The target is a bacterial dinitrogenase iron-molybdenum cofactor biosynthesis domain-containing protein.

Target sequence: MNPLIAVTSQNRKTVTSHAGLCRKFWLYPIENGMPGERRLVELAKDESFRATPGGLPAALTGITAFISQGMGQGMLMRLQRMGVQGWITAEADPDAAVQAFLRGEASAQPEEHGPEQDHDHEDEDED

Starting nanobody, numbered sequentially along the chain: EVQLLESGGGLVQAGDSLRLSCAASGRTYSILMMGWFRQAPGKEREFVAAINFVFRSTYYADSVKGRFTISRDNAKNTVYLQMNSLKPEDTAIYYCAASGSAKLGPPSSESDYDYWGQGTQVTVSS

All structures and effects here are computed predictions of the binding interface, not measurements.

## Variant 1

Q: In the binder, R56 in CDR2 lies against target T64 and hydrogen-bonds to the G83 backbone, while A102 in CDR3 rests on target F101. What does R56G+A102T do?

A: The predicted effect is strongly negative, so the starting design remains the incumbent, the best so far. No reliable binding pose emerges. Glycine removes a side chain and threonine puts a hydroxyl beside an aromatic ring; either could be responsible.

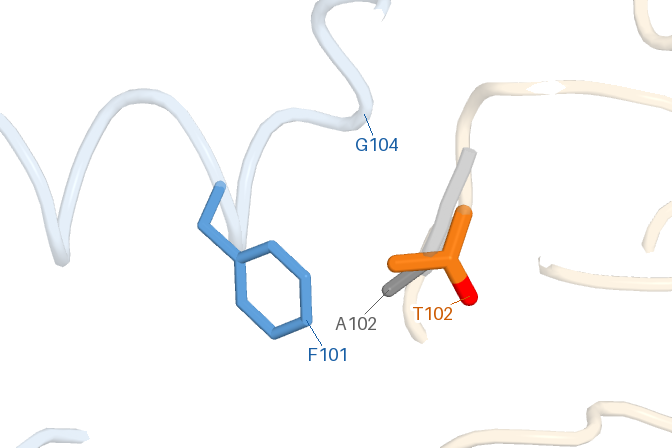
A102T near target F101 and G104, with the old side chain gray, the new one orange and target residues blue. Dashes in these pictures mark polar contacts in a single prediction; the text counts only contacts that most of the models share.

## Variant 2

Q: T28 in CDR1 makes two hydrogen bonds to target Q80, one through its backbone, and R56 contacts T64 and G83. How does T28N+R56H fare?

A: Again the predicted effect is strongly negative, with no dependable pose. Both new residues can hydrogen-bond, but perhaps not with the necessary reach or geometry.

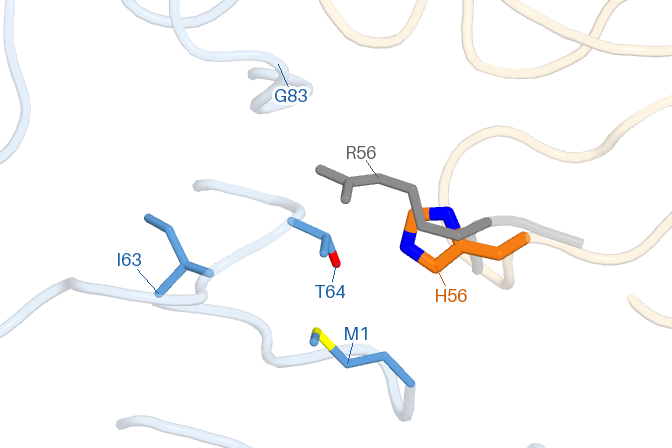
R56H near target M1, I63, T64 and G83.

## Variant 3

Q: L32 in CDR1 sits against target Q85 and F101. What happens with L32A?

A: The predicted effect is positive, and this variant becomes the incumbent. Alanine only grazes Q85, and binder F53 and L104 lose their packing on Q85 and G33, respectively. However, binder Y29 gains a backbone hydrogen bond to Q85. The smaller side chain may let CDR1 settle against that target strand.

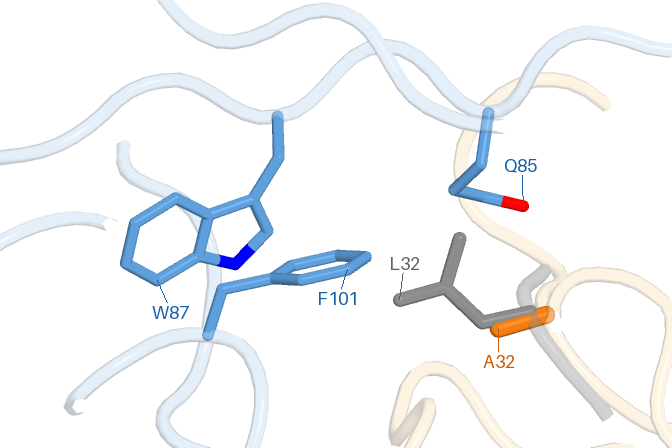
L32A near target Q85, W87 and F101.

## Variant 4

Q: R27 in CDR1 now brushes target Q109 and E112, and R56 lies against M1 and T64. What about R27N+R56I?

A: This pair has a negative predicted effect and is dropped. Asparagine skims Q73 and isoleucine keeps only T64. Binder Y29 gains a hydrogen bond to Q73, which apparently cannot make up for losing two long, charged side chains.

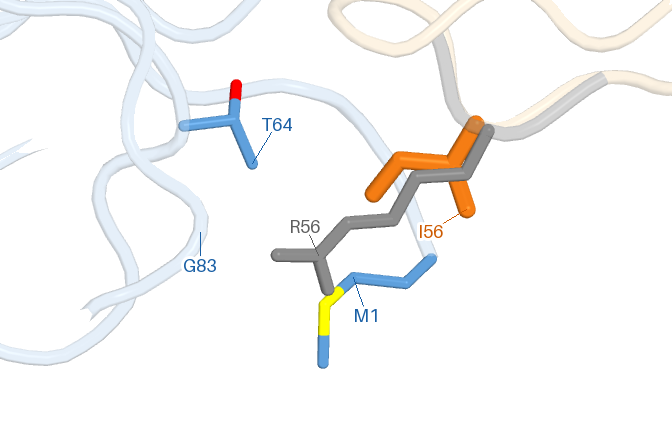
R56I near target M1, T64 and G83.

## Variant 5

Q: S30 in CDR1 lightly touches target Q85, and K103 in CDR3 rests against target R103. Does S30L+K103Y change anything?

A: The predicted effect is neutral, and the incumbent stays. Neither new residue holds a contact, though binder L104 picks up target L102. Both positions seem peripheral.

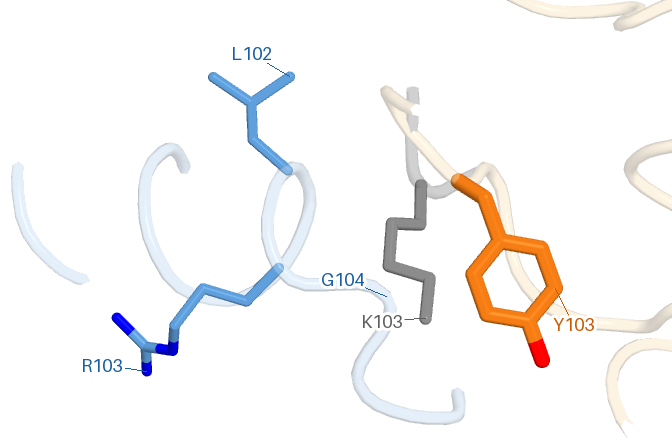
K103Y near target L102, R103 and G104.

## Variant 6

Q: Y29 in CDR1 nestles against target Q73, L76, M77 and P110, with its backbone bonded to Q85, while R27 grazes Q109 and E112. What comes of R27I+Y29W?

A: The incumbent holds, as the predicted effect is negative. Isoleucine finds no lasting partner. Tryptophan keeps L76, P110 and Q85 and adds a backbone bond to Q80, but loses Q73 and M77. The cost could lie in the ring's altered fit or in removing arginine from polar neighbors.

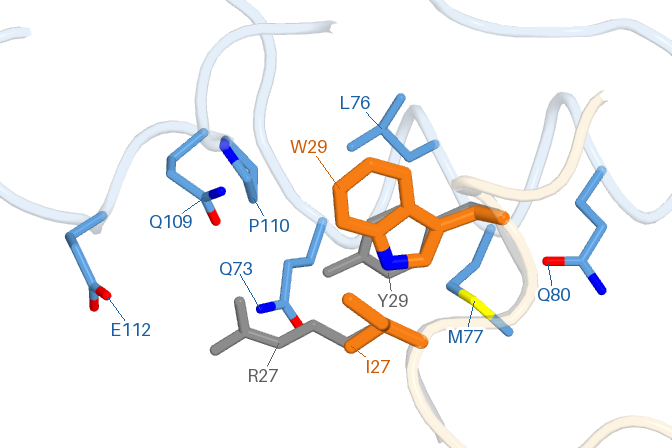
R27I+Y29W near target Q73, L76, M77, Q109, P110 and E112.

## Variant 7

Q: Binder R56 leans on target M1 and T64. What does R56F do alone?

A: Its predicted effect is negative, so arginine stays. Phenylalanine covers the same two residues and binder Y29 gains a bond to Q73, but binder V54 loses its backbone hydrogen bond to T64. A rigid ring may disturb CDR2 where a flexible, polar-tipped chain fits.

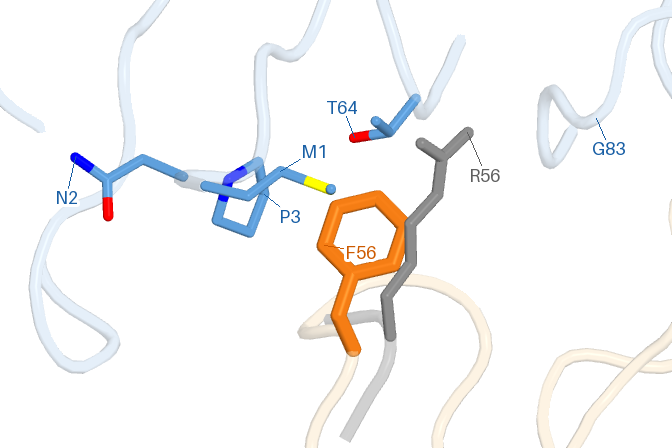
R56F near target M1, P3, T64 and G83.

## Variant 8

Q: Binder Y29 contacts target Q73, L76, M77, Q85 and P110, and F55 in CDR2 rests on target P3 and L102. How does Y29N+F55Q turn out?

A: The predicted effect is strongly negative, and the variant is discarded. It has no trustworthy pose. Swapping two rings for polar amides probably leaves greasy target surfaces poorly covered, though their separate costs are unknown.

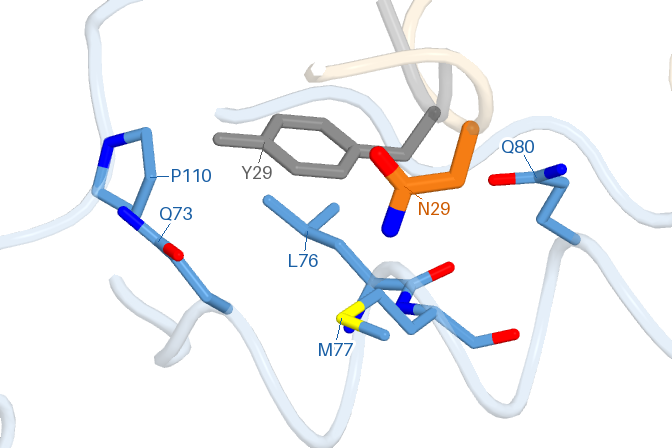
Y29N, laid onto the earlier design's pose, near target Q73, L76, M77 and P110.

## Variant 9

Q: With Y29 against the target helix bearing L76 and M77, and R56 on M1 and T64, what does Y29W+R56T give?

A: A negative predicted effect leaves the incumbent in place. Tryptophan retains Q73, L76, M77 and the Q85 bond but loses P110, and binder L104 regains G33. Threonine makes no stable contact, so its short reach is a plausible culprit.

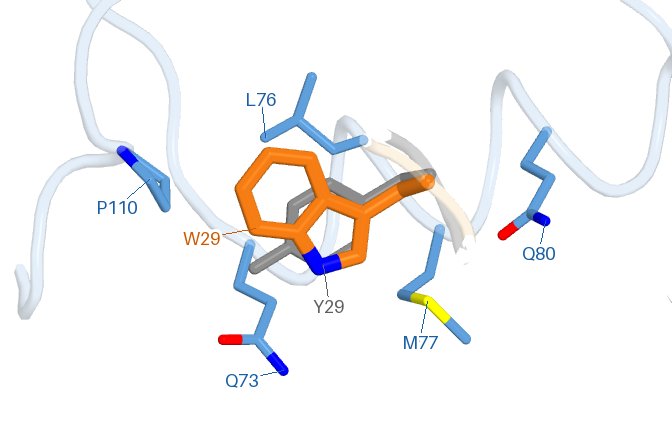
Y29W near target Q73, L76, M77, Q80 and P110.

## Variant 10

Q: In CDR3, S101 touches target G104 and A102 touches target F101. What follows from S101R+A102L?

A: The predicted effect is strongly positive, making this the new incumbent. Arginine stays on G104, leucine spans target F101 and L102, and binder L104 returns to G33. Fuller burial of that hydrophobic helix surface is a likely reason, although the arginine may contribute too.

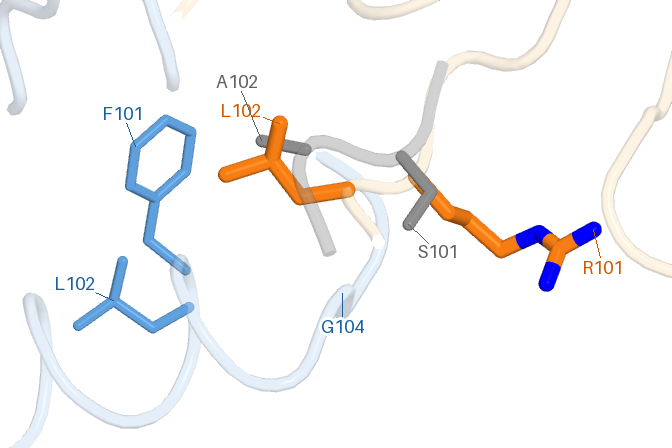
S101R+A102L near target F101, L102 and G104.

## Variant 11

Q: In this incumbent, R27 hydrogen-bonds to target Q109 and R56 to the G83 backbone. How does R27F+R56S compare?

A: It is rejected, with a strongly negative predicted effect. Phenylalanine lies on Q80, and serine has no consistent contact. Binder T28 and Y29 lose their backbone bonds to Q80 and Q85, and Y29 leaves Q73. The arginines may help hold the loops in position.

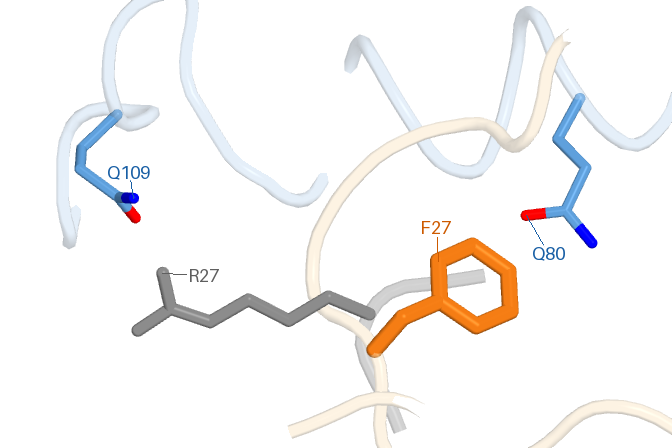
R27F near target Q80 and Q109.

## Variant 12

Q: Binder Y29 still occupies the site around target L76, and A32 just reaches Q85. What is the result of Y29W+A32E?

A: The predicted effect is negative, so neither is kept. Tryptophan loses Q73 and trades the Q85 backbone bond for one to Q80, while binder T28 loses its own backbone bond to Q80. Binder F53 regains Q85. Glutamate skims target Q85, W87 and F101, where its size and charge may be unwelcome.

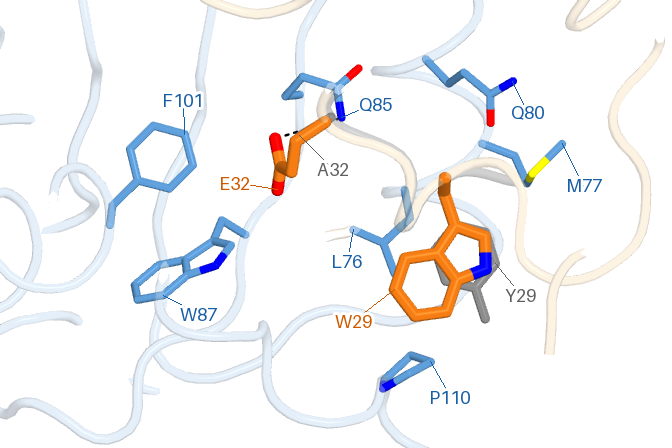
Y29W+A32E near target L76, M77, Q80, Q85, W87 and F101.

## Variant 13

Q: Binder Y29 touches target Q73, L76, M77 and P110 and bonds to Q85. What does Y29W do by itself?

A: Here the predicted effect is neutral, and tyrosine stays. Tryptophan keeps all but Q73, though binder T28 loses its backbone bond to Q80. The larger ring seems tolerated, which points to its companion replacements in the earlier losses, most directly A32E, tried on this same incumbent.

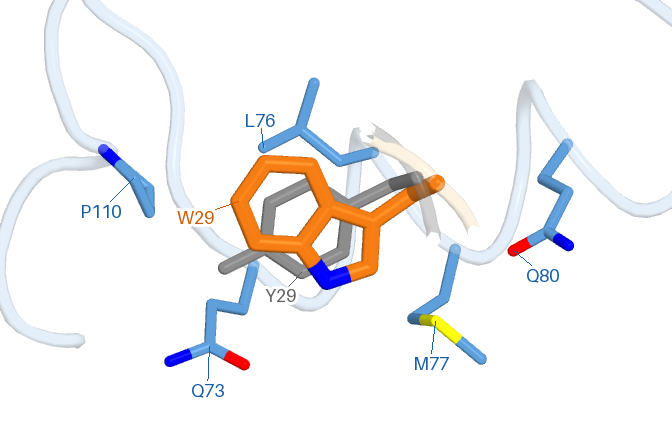
Y29W near target Q73, L76, M77, Q80 and P110.

## Variant 14

Q: Y29 has those same partners, and F53 in CDR2 grazes target Q85. What about Y29F+F53W?

A: The pair is dropped for a strongly negative predicted effect. Phenylalanine preserves the contacts at 29, and tryptophan brushes T64 and G83. These contacts do not explain the loss; the missing hydroxyl or crowding within CDR2 might.

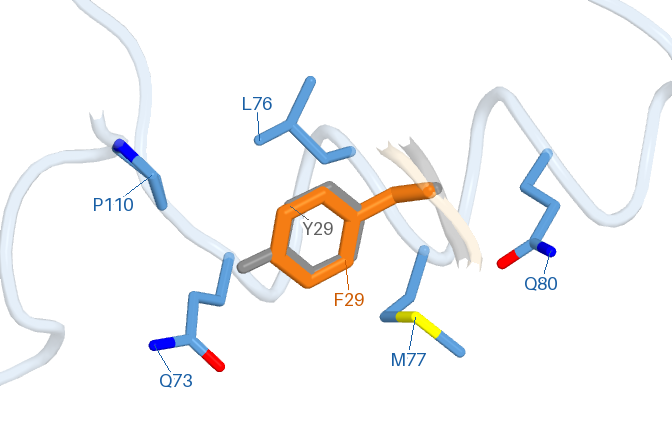
Y29F near target Q73, L76, M77, Q80 and P110.

## Variant 15

Q: Binder L102 covers target F101 and L102. How does L102F fare?

A: The predicted effect is negative, and leucine stays. The ring touches the same pair, but binder F55 loses target L102. Two bulky rings may be competing for one patch.

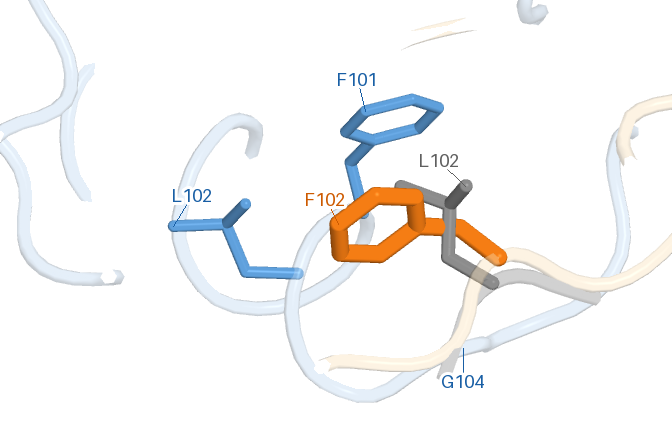
Binder L102F near target F101, L102 and G104.

## Variant 16

Q: Binder F55 rests on target P3 and L102, while G100 in CDR3 has no regular target contact. What does F55L+G100V do?

A: With a positive predicted effect, it takes over as incumbent. Leucine lightly touches P3 and I30, valine stays clear of the target, and binder L104 gains target L102. Less bulk at 55 may make room for CDR3, or valine may stiffen that loop.

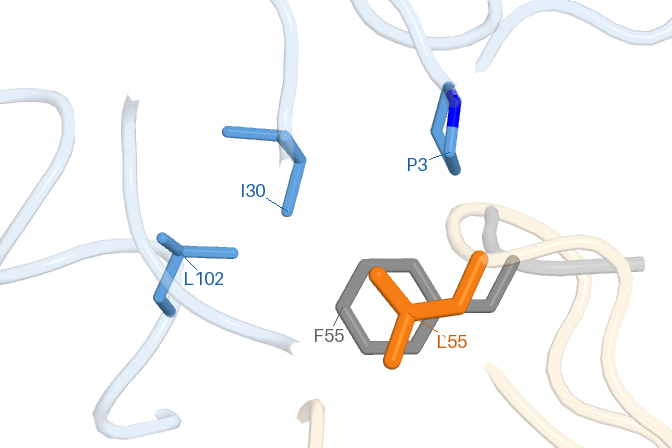
F55L near target P3, I30 and L102.

## Variant 17

Q: Binder L55 skims target P3 and I30, and L104 in CDR3 sits on target G33 and L102. What happens with L55V+L104P?

A: The predicted effect is strongly negative, so both leucines remain. Valine makes only glancing contacts, proline shifts to target R103, and binder T28 loses its backbone bond to Q80. Proline may both uncover the hydrophobic patch and bend the loop, though valine could share the blame.

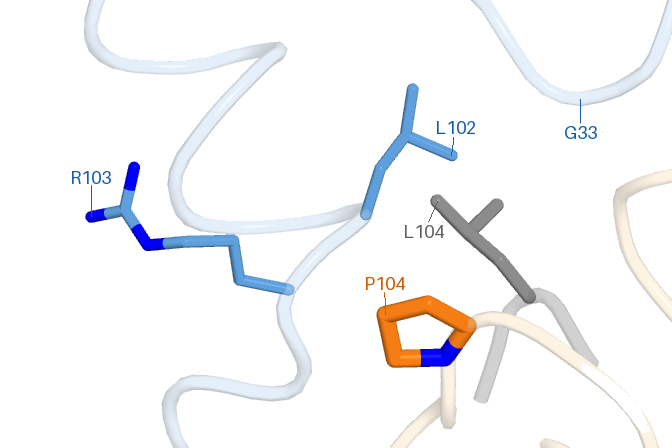
L104P near target G33, L102 and R103.

## Variant 18

Q: V54 in CDR2 lies against target Q85 and F101, with a backbone bond to T64, and binder L102 covers target F101 and L102. How does V54S+L102F do?

A: Its predicted effect is negative, and the incumbent stands. The pose shifts: serine only brushes T64, G83 and Q85, while phenylalanine extends to Q85. Binder T28 loses a bond to Q80, and Y29 loses its Q80 packing and Q85 bond. Since L102F was already unfavorable alone, serine's share is uncertain.

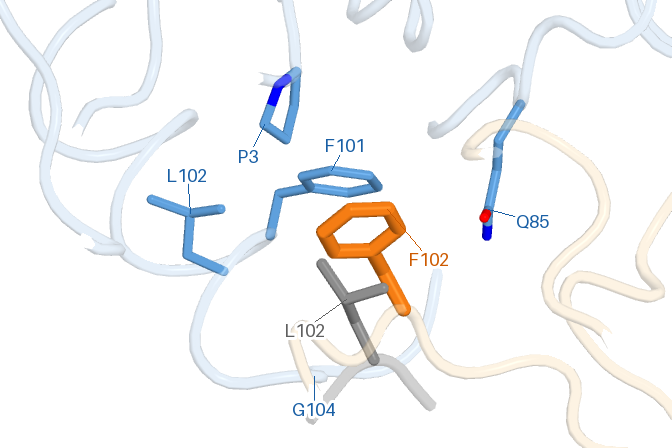
Binder L102F near target P3, Q85, F101, L102 and G104.

## The resulting design

The best design overall is variant 16, carrying L32A+F55L+G100V+S101R+A102L. Its predicted effect relative to the start is strongly positive, and its interface is modelled with confidence.

Final sequence: EVQLLESGGGLVQAGDSLRLSCAASGRTYSIAMMGWFRQAPGKEREFVAAINFVLRSTYYADSVKGRFTISRDNAKNTVYLQMNSLKPEDTAIYYCAASVRLKLGPPSSESDYDYWGQGTQVTVSS

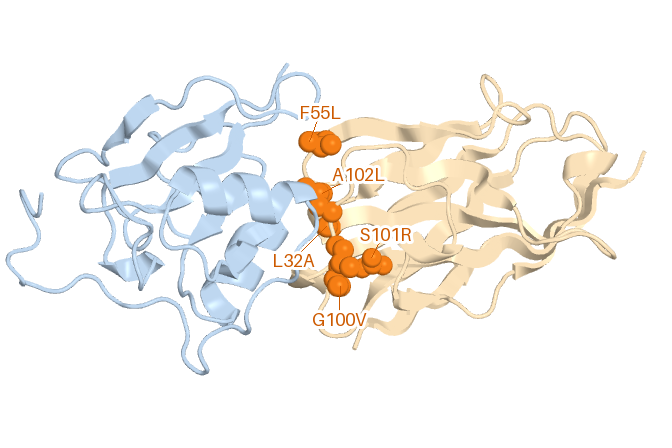
The final complex, with the target pale blue, the binder pale orange and side chains that differ from the start as orange spheres.

## What this target wants

The predictions favor moderately sized hydrophobic side chains around target F101 and L102. Binder V54, L102 and L104 cover this patch, with R101 alongside on target G104. Leucine at 55 did well when paired with valine at 100.

In CDR1, they favor tyrosine or tryptophan at 29 against the L76 helix, and a small residue at 32. Hydrogen bonds run from binder R27 to target Q109, from T28 and framework N77 to Q80, and from the backbones of Y29 and V54 to Q85 and T64, respectively. Framework N74 rests on target G83.

The predictions also favor keeping arginine at 27 and 56: every variant replacing either fared worse, although only R56F was tried alone. They argue against phenylalanine at 102 and, less directly, glutamate at 32. Polar amides at 29 and 55, tryptophan at 53, serine at 54 and proline at 104 also call for caution, though each was seen only in a pair.